# Side-chain swaps in a minibinder against a DUF190 protein

A helical phenylalanine stands out at the binding site of the target, a bacterial DUF190 domain-containing protein. It lies between a strand that offers backbone hydrogen bonds and a polar patch of arginine, glutamate and serine.

Target sequence: MGQPARKLLRIYTDEAAYIGDRKVFEYVASLARDRKMAGLTVLEALIGFGASSHIHRRHVLESDRAVVIEIVDFEDALRAFVASLEDVPDIGLITLEAVEVIGGKASKTLESSSQ

Starting minibinder, 67 residues: DEDNEDVEGYEEEVFLAVFPDPDETHADSIAHGRAFKRANGFERIRIARIESQDLVYTRFRLYRRPQ

The predicted pose of the binder on its target:
């Protein structure tokens, strides 16, 4: 039996991206729940951070509001999940990276916990 | 509401959405957001429960003083 590795999947998209009437990050979250993926968190990247910018937000030039969807699960489950995103618009970078799940601290933050 | 803090004078805002696993409670989501606040040095937090179609999740806004 091959031993599936746990990985951290990061999916980059825009907070304001839509699929139909639904935000892309909400659609991805709904799909992850339906596929019983392990814990899911969505983070908004700080726009001025490192990217620094051109322009003050006063005039909404854009849409630089990146969000990152993070899922920690077995690699084969993550790759199957990514395959199911094929028709989702406005998905940018998708990365897998090694992660060590060491139990109570990180595991409880990212995975299911008791009620 | 009761967990929402005064953010007057605070500038930086980070959005965090926590989507619970089937066996997670609302309290687990709040604990996640509060741990994230502490781990990343944010000073204030505002919390909202969001219902969006078939999802219920917890959204956090996190703040720190401007540099």
């Amino acid at each position: 039996m091959g031993q599936p590795a746990r990985k951290l999947l990061r999916i980059y998209t825009d907070e304001a991206a839509y699929i139909g009437d639904r935000k892309v990050f909400e659609y991805v979250a709904s799909l992850a729940r339906d596929r019983k993926m392990a814990g899911l968190t969505v983070l908004e990247a700080l726009i001025g951070f490192g990217a620094s910018s051109h322009i003050h937000r006063r005039h909404v030039l854009e849409s630089d509001r990146a969000v990152v969807i993070e899922i920690v699960d077995f690699e084969d489950a993550l790759r199957a999940f990514v395959a199911s995103l094929e028709d989702v618009p406005d998905i940018g970078l998708i990365t897998l990276e090694a992660v060590e799940v060491i139990g109570g601290k990180a595991s409880k933050t990212l995975e299911s916990s008791s009620q | 509401d009761e967990d929402n803090e005064d953010v007057e004078g605070y500038e930086e805002e980070v959005f965090l959405a926590v989507f619970p696993d089937p066996d997670e409670t609302h309290a687990d989501s709040i604990a996640h957001g509060r741990a994230f606040k502490r781990a990343n040095g944010f000073e204030r937090i505002r919390i909202a429960r969001i219902e969006s179609q078939d999802l219920v999740y917890t959204r956090f806004r996190l703040y720190r003083r401007p540099q």

All structures and outcomes here are computed predictions, unverified by measurement.

The binder's first strand pairs with the target strand at Val42 and Glu44, beside that phenylalanine, Phe25. Each variant is compared with the reference, the best design so far, and a swap is carried forward only where stated.

## p.Asp21Tyr

Judged against the reference, p.Asp21Tyr confers essentially no change in predicted binding. The binder's loop aspartate hydrogen-bonds to the backbone of target Gly39; tyrosine bonds to Ala38 instead and rests against both. The binder shifts and loses packing on target Val42 and Leu46, which may cancel any gain.

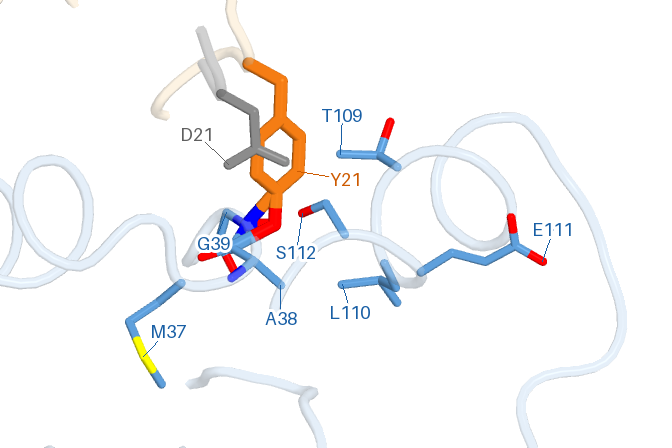
The p.Asp21Tyr swap, old side chain gray and new orange, with target residues including Ala38 and Gly39 in blue. Throughout, dashed lines are the polar contacts of just the one model drawn; the text follows the consensus of the predictions, so the two can differ.

## p.Asp54Asn

In the model, p.Asp54Asn renders the binder less sticky toward the target. This loop aspartate forms salt bridges with target Arg22 and Arg33, which neutral asparagine cannot make. The charge probably matters, although the variant has no reliable pose to inspect.

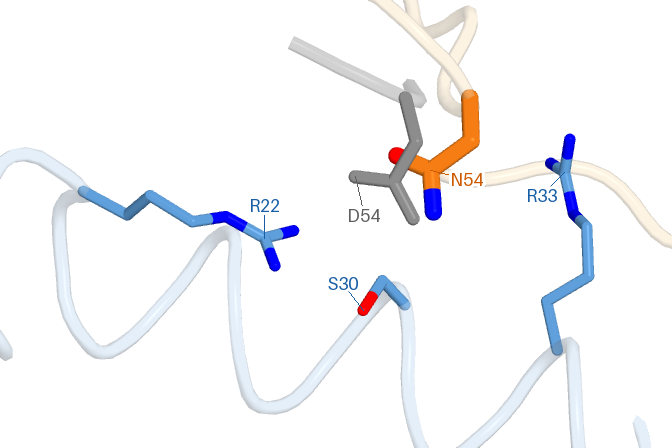
The p.Asp54Asn swap beside target Arg22, Ser30 and Arg33.

## p.Ala17Tyr

The modelled interface after p.Ala17Tyr is plausibly more stable, and the swap is carried forward. Alanine, in the first strand, offers only a backbone hydrogen bond to target Val42. Tyrosine keeps it, covers target Phe25 and Val42, and hydrogen-bonds to Glu44, apparently filling unused space. The binder also shifts, trading some contacts and pairing its Glu13 backbone with target Leu46.

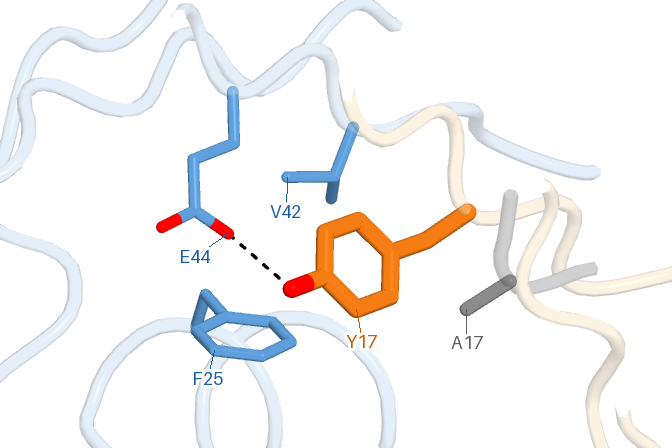
The p.Ala17Tyr swap with target Phe25, Val42 and Glu44.

## p.Leu55Met

Under p.Leu55Met, predicted affinity moves sharply downward. Leucine, in the binder's third strand, sits against target Glu26, Ala29 and Ser30. Methionine exchanges Glu26 for Arg33, suggesting that a longer, unbranched chain fits this helical surface poorly.

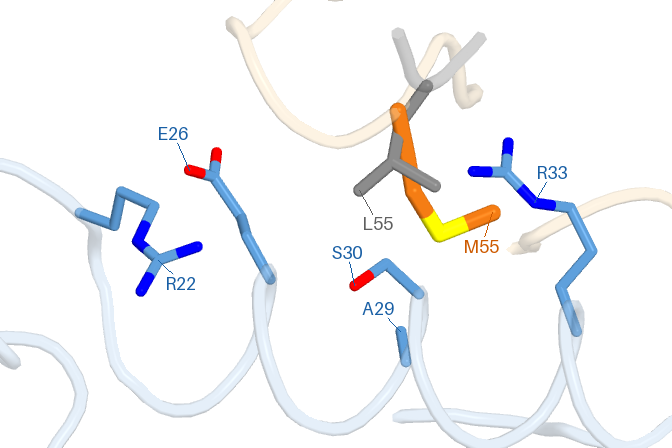
The p.Leu55Met swap near target Glu26, Ala29, Ser30 and Arg33.

## p.Leu16Ile

Against the reference, p.Leu16Ile confers diminished predicted binding. Both side chains only graze the target strand, but the binder shifts and its Glu13 loses the backbone bond to target Leu46. Branching nearer the backbone may disturb the first strand's fit.

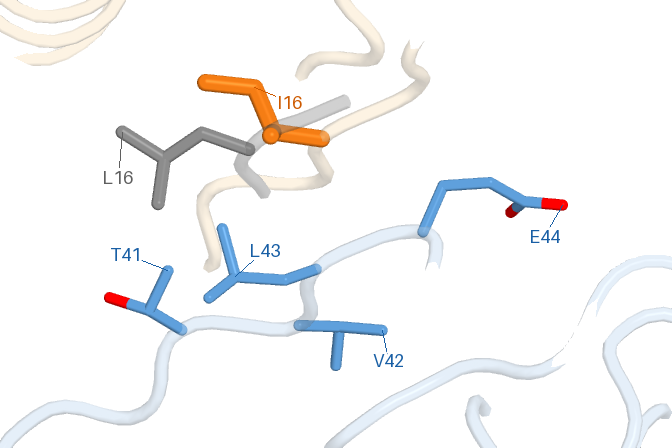
The p.Leu16Ile swap along target Thr41 to Glu44.

## p.Leu55Arg

The swap p.Leu55Arg is predicted to render the binder far less sticky. The variant cannot be placed with confidence, so its contacts are unknown. A long, charged chain plausibly suits the surface at target Ala29 and Ser30 less well than compact leucine, particularly with target arginines nearby.

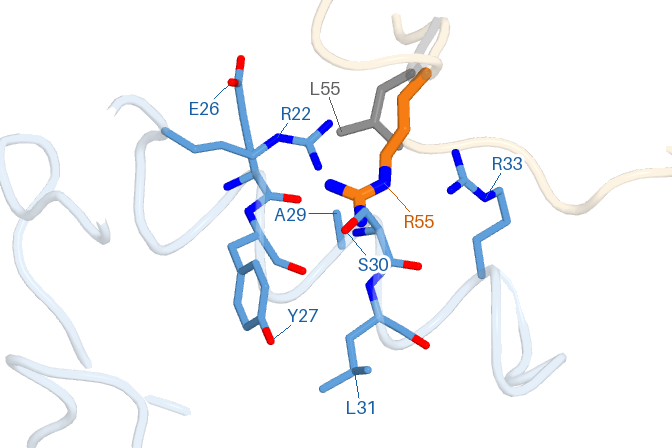
The p.Leu55Arg variant laid onto the reference pose, near target Arg22, Glu26, Ala29, Ser30 and Arg33.

## p.Phe36Leu

After p.Phe36Leu, the computed interface is much less stable. Phenylalanine reaches from the binder's helix to target Leu43, whereas leucine makes no lasting target contact, probably for lack of reach. The binder shifts, and its backbone pairing with target Leu46 disappears.

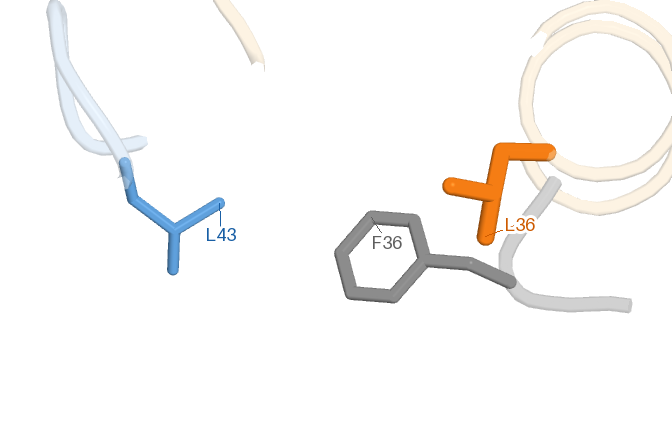
The p.Phe36Leu swap opposite target Leu43.

## p.Phe15Ile

With p.Phe15Ile, predicted affinity moves upward, and this variant becomes the reference. Both residues bond to the backbone of target Glu44 and lie against Glu44 and Leu46, so their contacts do not explain the gain. Isoleucine's preference for strands may help, as may new packing between binder Leu16 and target Leu43.

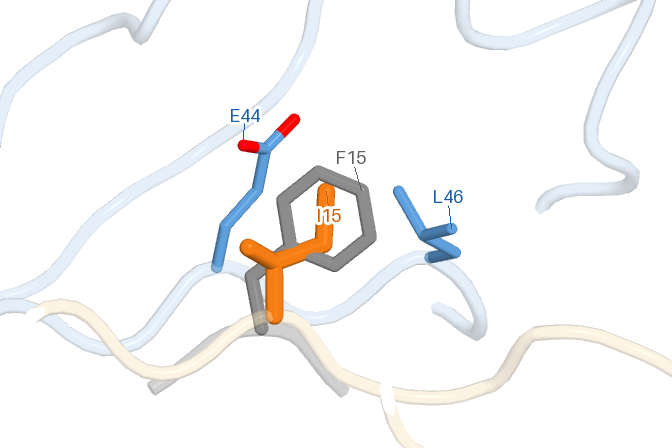
The p.Phe15Ile swap with target Glu44 and Leu46.

## p.Phe19Tyr

Relative to the reference, p.Phe19Tyr confers greatly diminished binding in the model. This first-strand phenylalanine nestles among target Phe25, Ala29, Leu40 and Val42. Tyrosine loses the Phe25 contact, perhaps because the nonpolar hollow cannot accommodate its hydroxyl without displacing the ring.

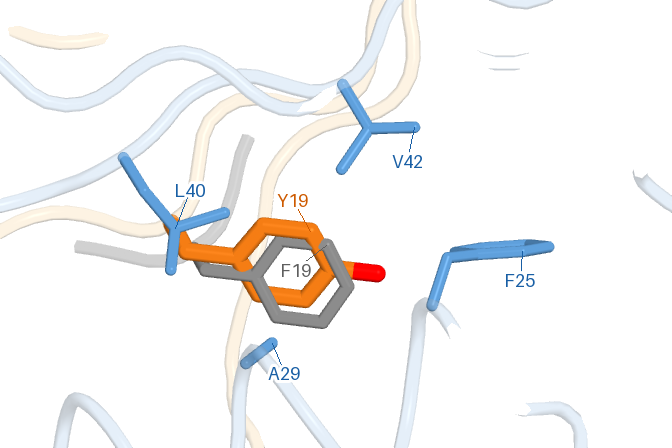
The p.Phe19Tyr swap among target Phe25, Ala29, Leu40 and Val42.

## p.Phe19Ile

The swap p.Phe19Ile is expected to leave the binder less sticky. Isoleucine still touches target Ala29, Leu40 and Val42, but in a shifted pose it loses Phe25 and the backbone bond to Leu40. It seems too short to fill the hollow.

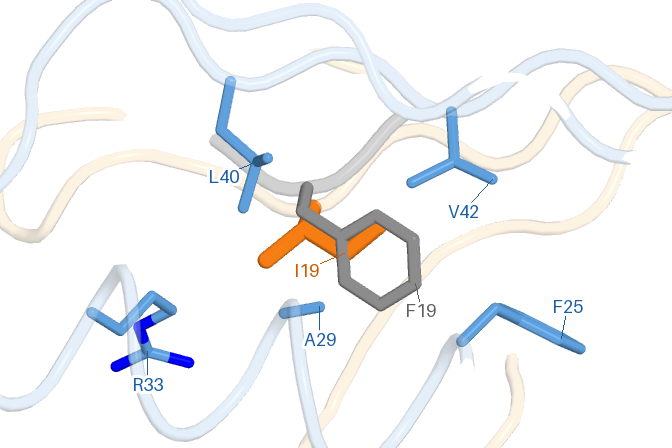
The p.Phe19Ile swap near target Phe25, Ala29, Leu40 and Val42.

## p.Tyr57Ile

The predicted interface after p.Tyr57Ile is far less stable. Tyrosine, in the binder's third strand, both leans on target Glu26 and hydrogen-bonds to it. Isoleucine retains only the packing, which points to the hydrogen bond as important.

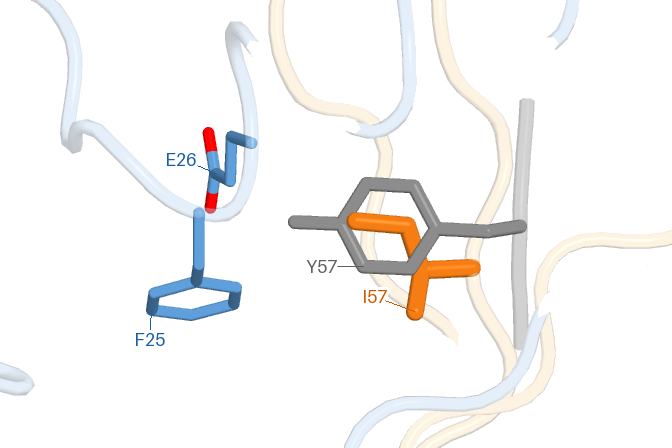
The p.Tyr57Ile swap beside target Phe25 and Glu26.

## p.Tyr17Lys

Under p.Tyr17Lys, computed affinity falls steeply. Lysine keeps the contacts with target Phe25 and Val42 and replaces the hydrogen bond to Glu44 with a salt bridge. However, the binder shifts, losing packing at target Leu46 and Glu26. A flexible chain may support the pose less well than a broad ring.

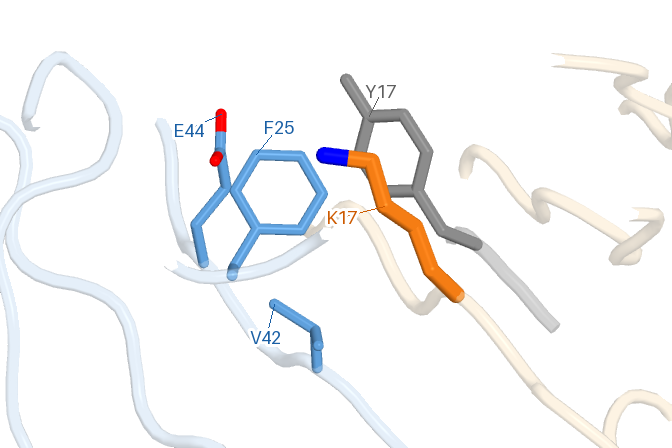
The p.Tyr17Lys swap with target Phe25, Val42 and Glu44.

## p.Leu55Glu

Judged against the reference, p.Leu55Glu confers weaker predicted binding. Glutamate gains hydrogen bonds to target Ser30 and a salt bridge with Arg33, but gives up leucine's current packing on Arg22 and Glu26. The polar bonds apparently do not repay the lost nonpolar cover.

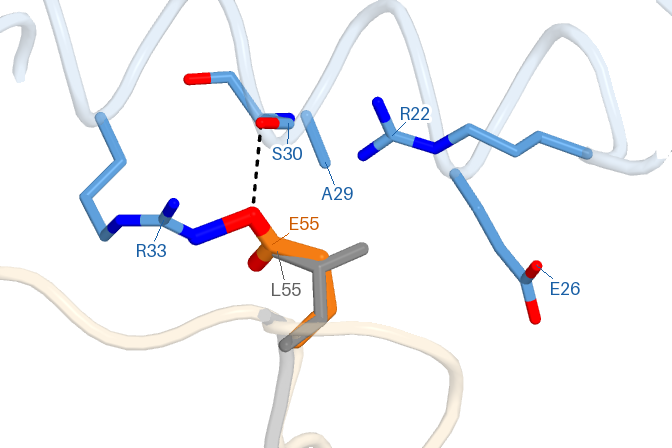
The p.Leu55Glu swap near target Arg22, Glu26, Ser30 and Arg33.

## p.Leu16Trp

As modelled, p.Leu16Trp renders the binder much less sticky. Tryptophan touches target Thr41 and Leu43 as leucine now does, but backbone bonds to target Leu40 and Leu46 vanish, and binder Phe36 parts from target Leu43. The bulky ring may wedge the strands apart.

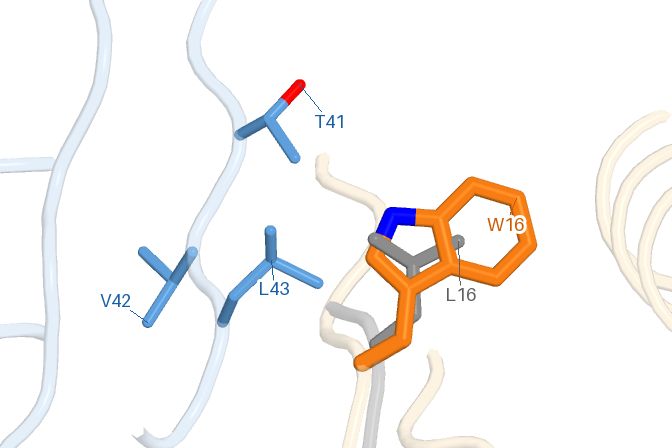
The p.Leu16Trp swap along target Thr41, Val42 and Leu43.

## p.Phe19Asn

The interface after p.Phe19Asn is predicted to be far less stable. No dependable pose emerges, but small, polar asparagine is unlikely to replace a ring in the hydrophobic hollow beside target Phe25.

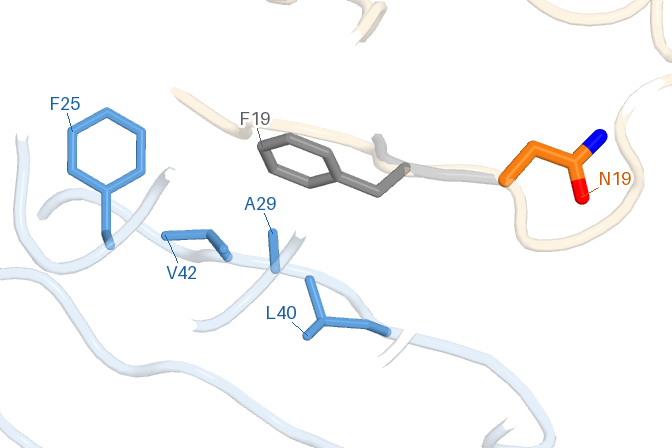
The p.Phe19Asn swap with target Phe25, Ala29, Leu40 and Val42.

## p.Tyr57Arg

With p.Tyr57Arg, expected affinity moves far downward. Arginine forms a salt bridge with target Glu26 in place of tyrosine's hydrogen bond and packing. The binder shifts, and its Tyr17 and Phe19 both leave target Phe25, a loss that probably outweighs the charge pairing.

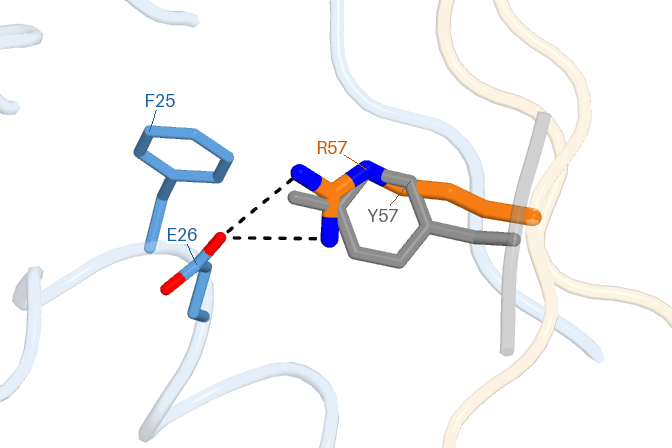
The p.Tyr57Arg swap beside target Phe25 and Glu26.

## p.Val14Ala

Compared with the reference, p.Val14Ala confers improved predicted binding and is kept. Valine, in the first strand, touches target Leu43, whereas alanine meets Phe49 in a target loop. The smaller side chain may let that loop settle closer. The contacts explain this only partly, since binder Leu16 leaves target Leu43 and binder Tyr17 loses its bond to target Glu44.

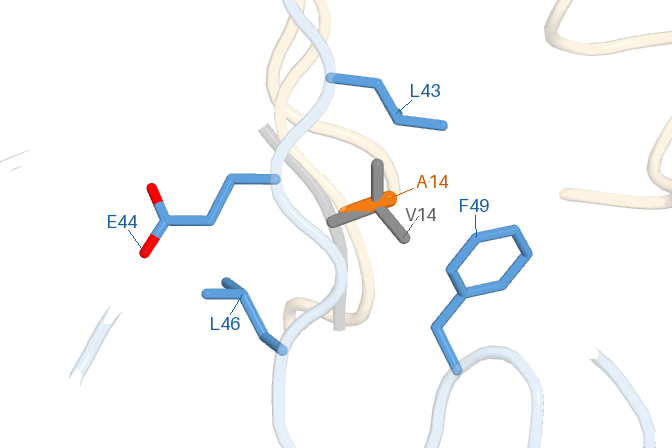
The p.Val14Ala swap near target Leu43, Glu44, Leu46 and Phe49.

## p.Tyr57Glu

By prediction, p.Tyr57Glu makes the binder far less sticky. Tyrosine's hydrogen bond and packing give way to a negative charge beside target Glu26, which probably repels it. Binder Ser52 also loses its bonds to target Arg22 and Glu26.

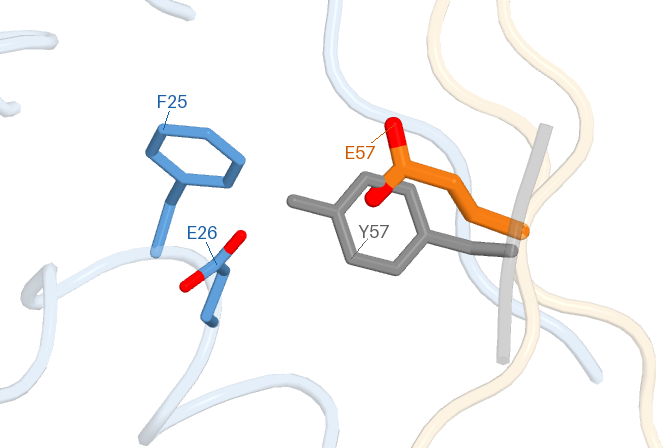
The p.Tyr57Glu swap beside target Phe25 and Glu26.

## p.Phe19Met

The modelled interface after p.Phe19Met is plausibly less stable. Methionine preserves the backbone bond and the packing on target Phe25, Ala29 and Leu40, but misses Val42. Its slender chain seems to fill the hollow less completely than the ring.

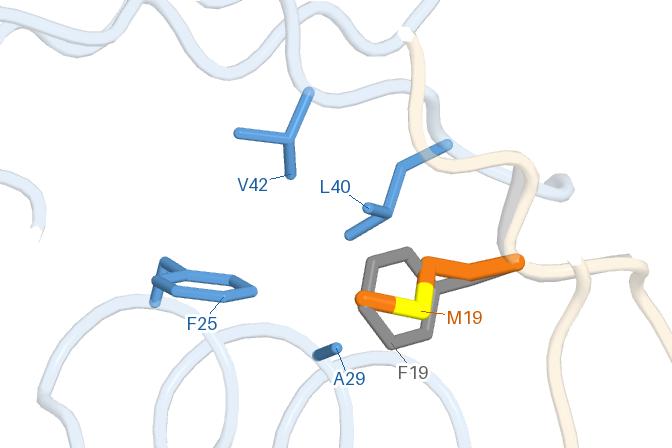
The p.Phe19Met swap among target Phe25, Ala29, Leu40 and Val42.

## p.Val14Ala/p.Phe15Ile/p.Ala17Tyr

The best design overall carries p.Val14Ala/p.Phe15Ile/p.Ala17Tyr. Its predicted binding is far better than that of the start, and its interface is modelled with confidence.

Final sequence: DEDNEDVEGYEEEAILYVFPDPDETHADSIAHGRAFKRANGFERIRIARIESQDLVYTRFRLYRRPQ

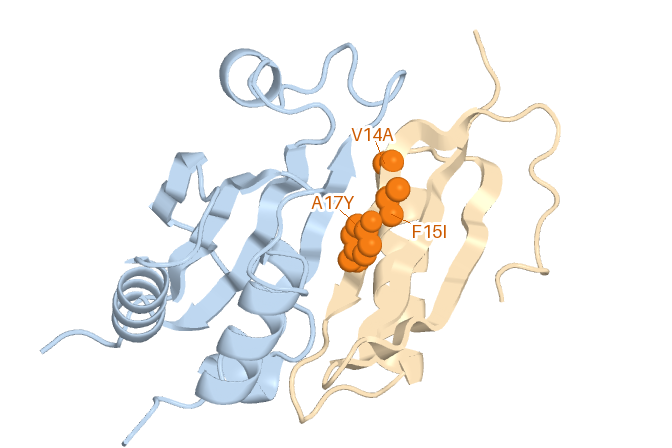
The whole final complex, target pale blue and binder pale orange, with the side chains of p.Val14Ala/p.Phe15Ile/p.Ala17Tyr as orange spheres.

The predictions favor a binder strand paired with the target backbone from Leu40 to Leu46. Along that binder strand, they prefer small alanine at 14, isoleucine at 15, leucine at 16, tyrosine at 17 to cover target Phe25 and Val42, and phenylalanine at 19 to fill the adjoining hollow. From the binder's helix, phenylalanine at 36 supplies the reach to target Leu43.

Facing the target helix, they favor aspartate at binder position 54 for target Arg22 and Arg33, leucine at 55 for close packing, and tyrosine at 57 to both bond to and cover target Glu26. They disfavor polar or smaller residues at binder position 19, extra bulk or branching near the backbone at 16, loss of charge at 54, and longer chains at 55. They also weigh against trading a well-fitted side chain for a salt bridge, which lowers predicted binding at 17, 55 and 57 alike.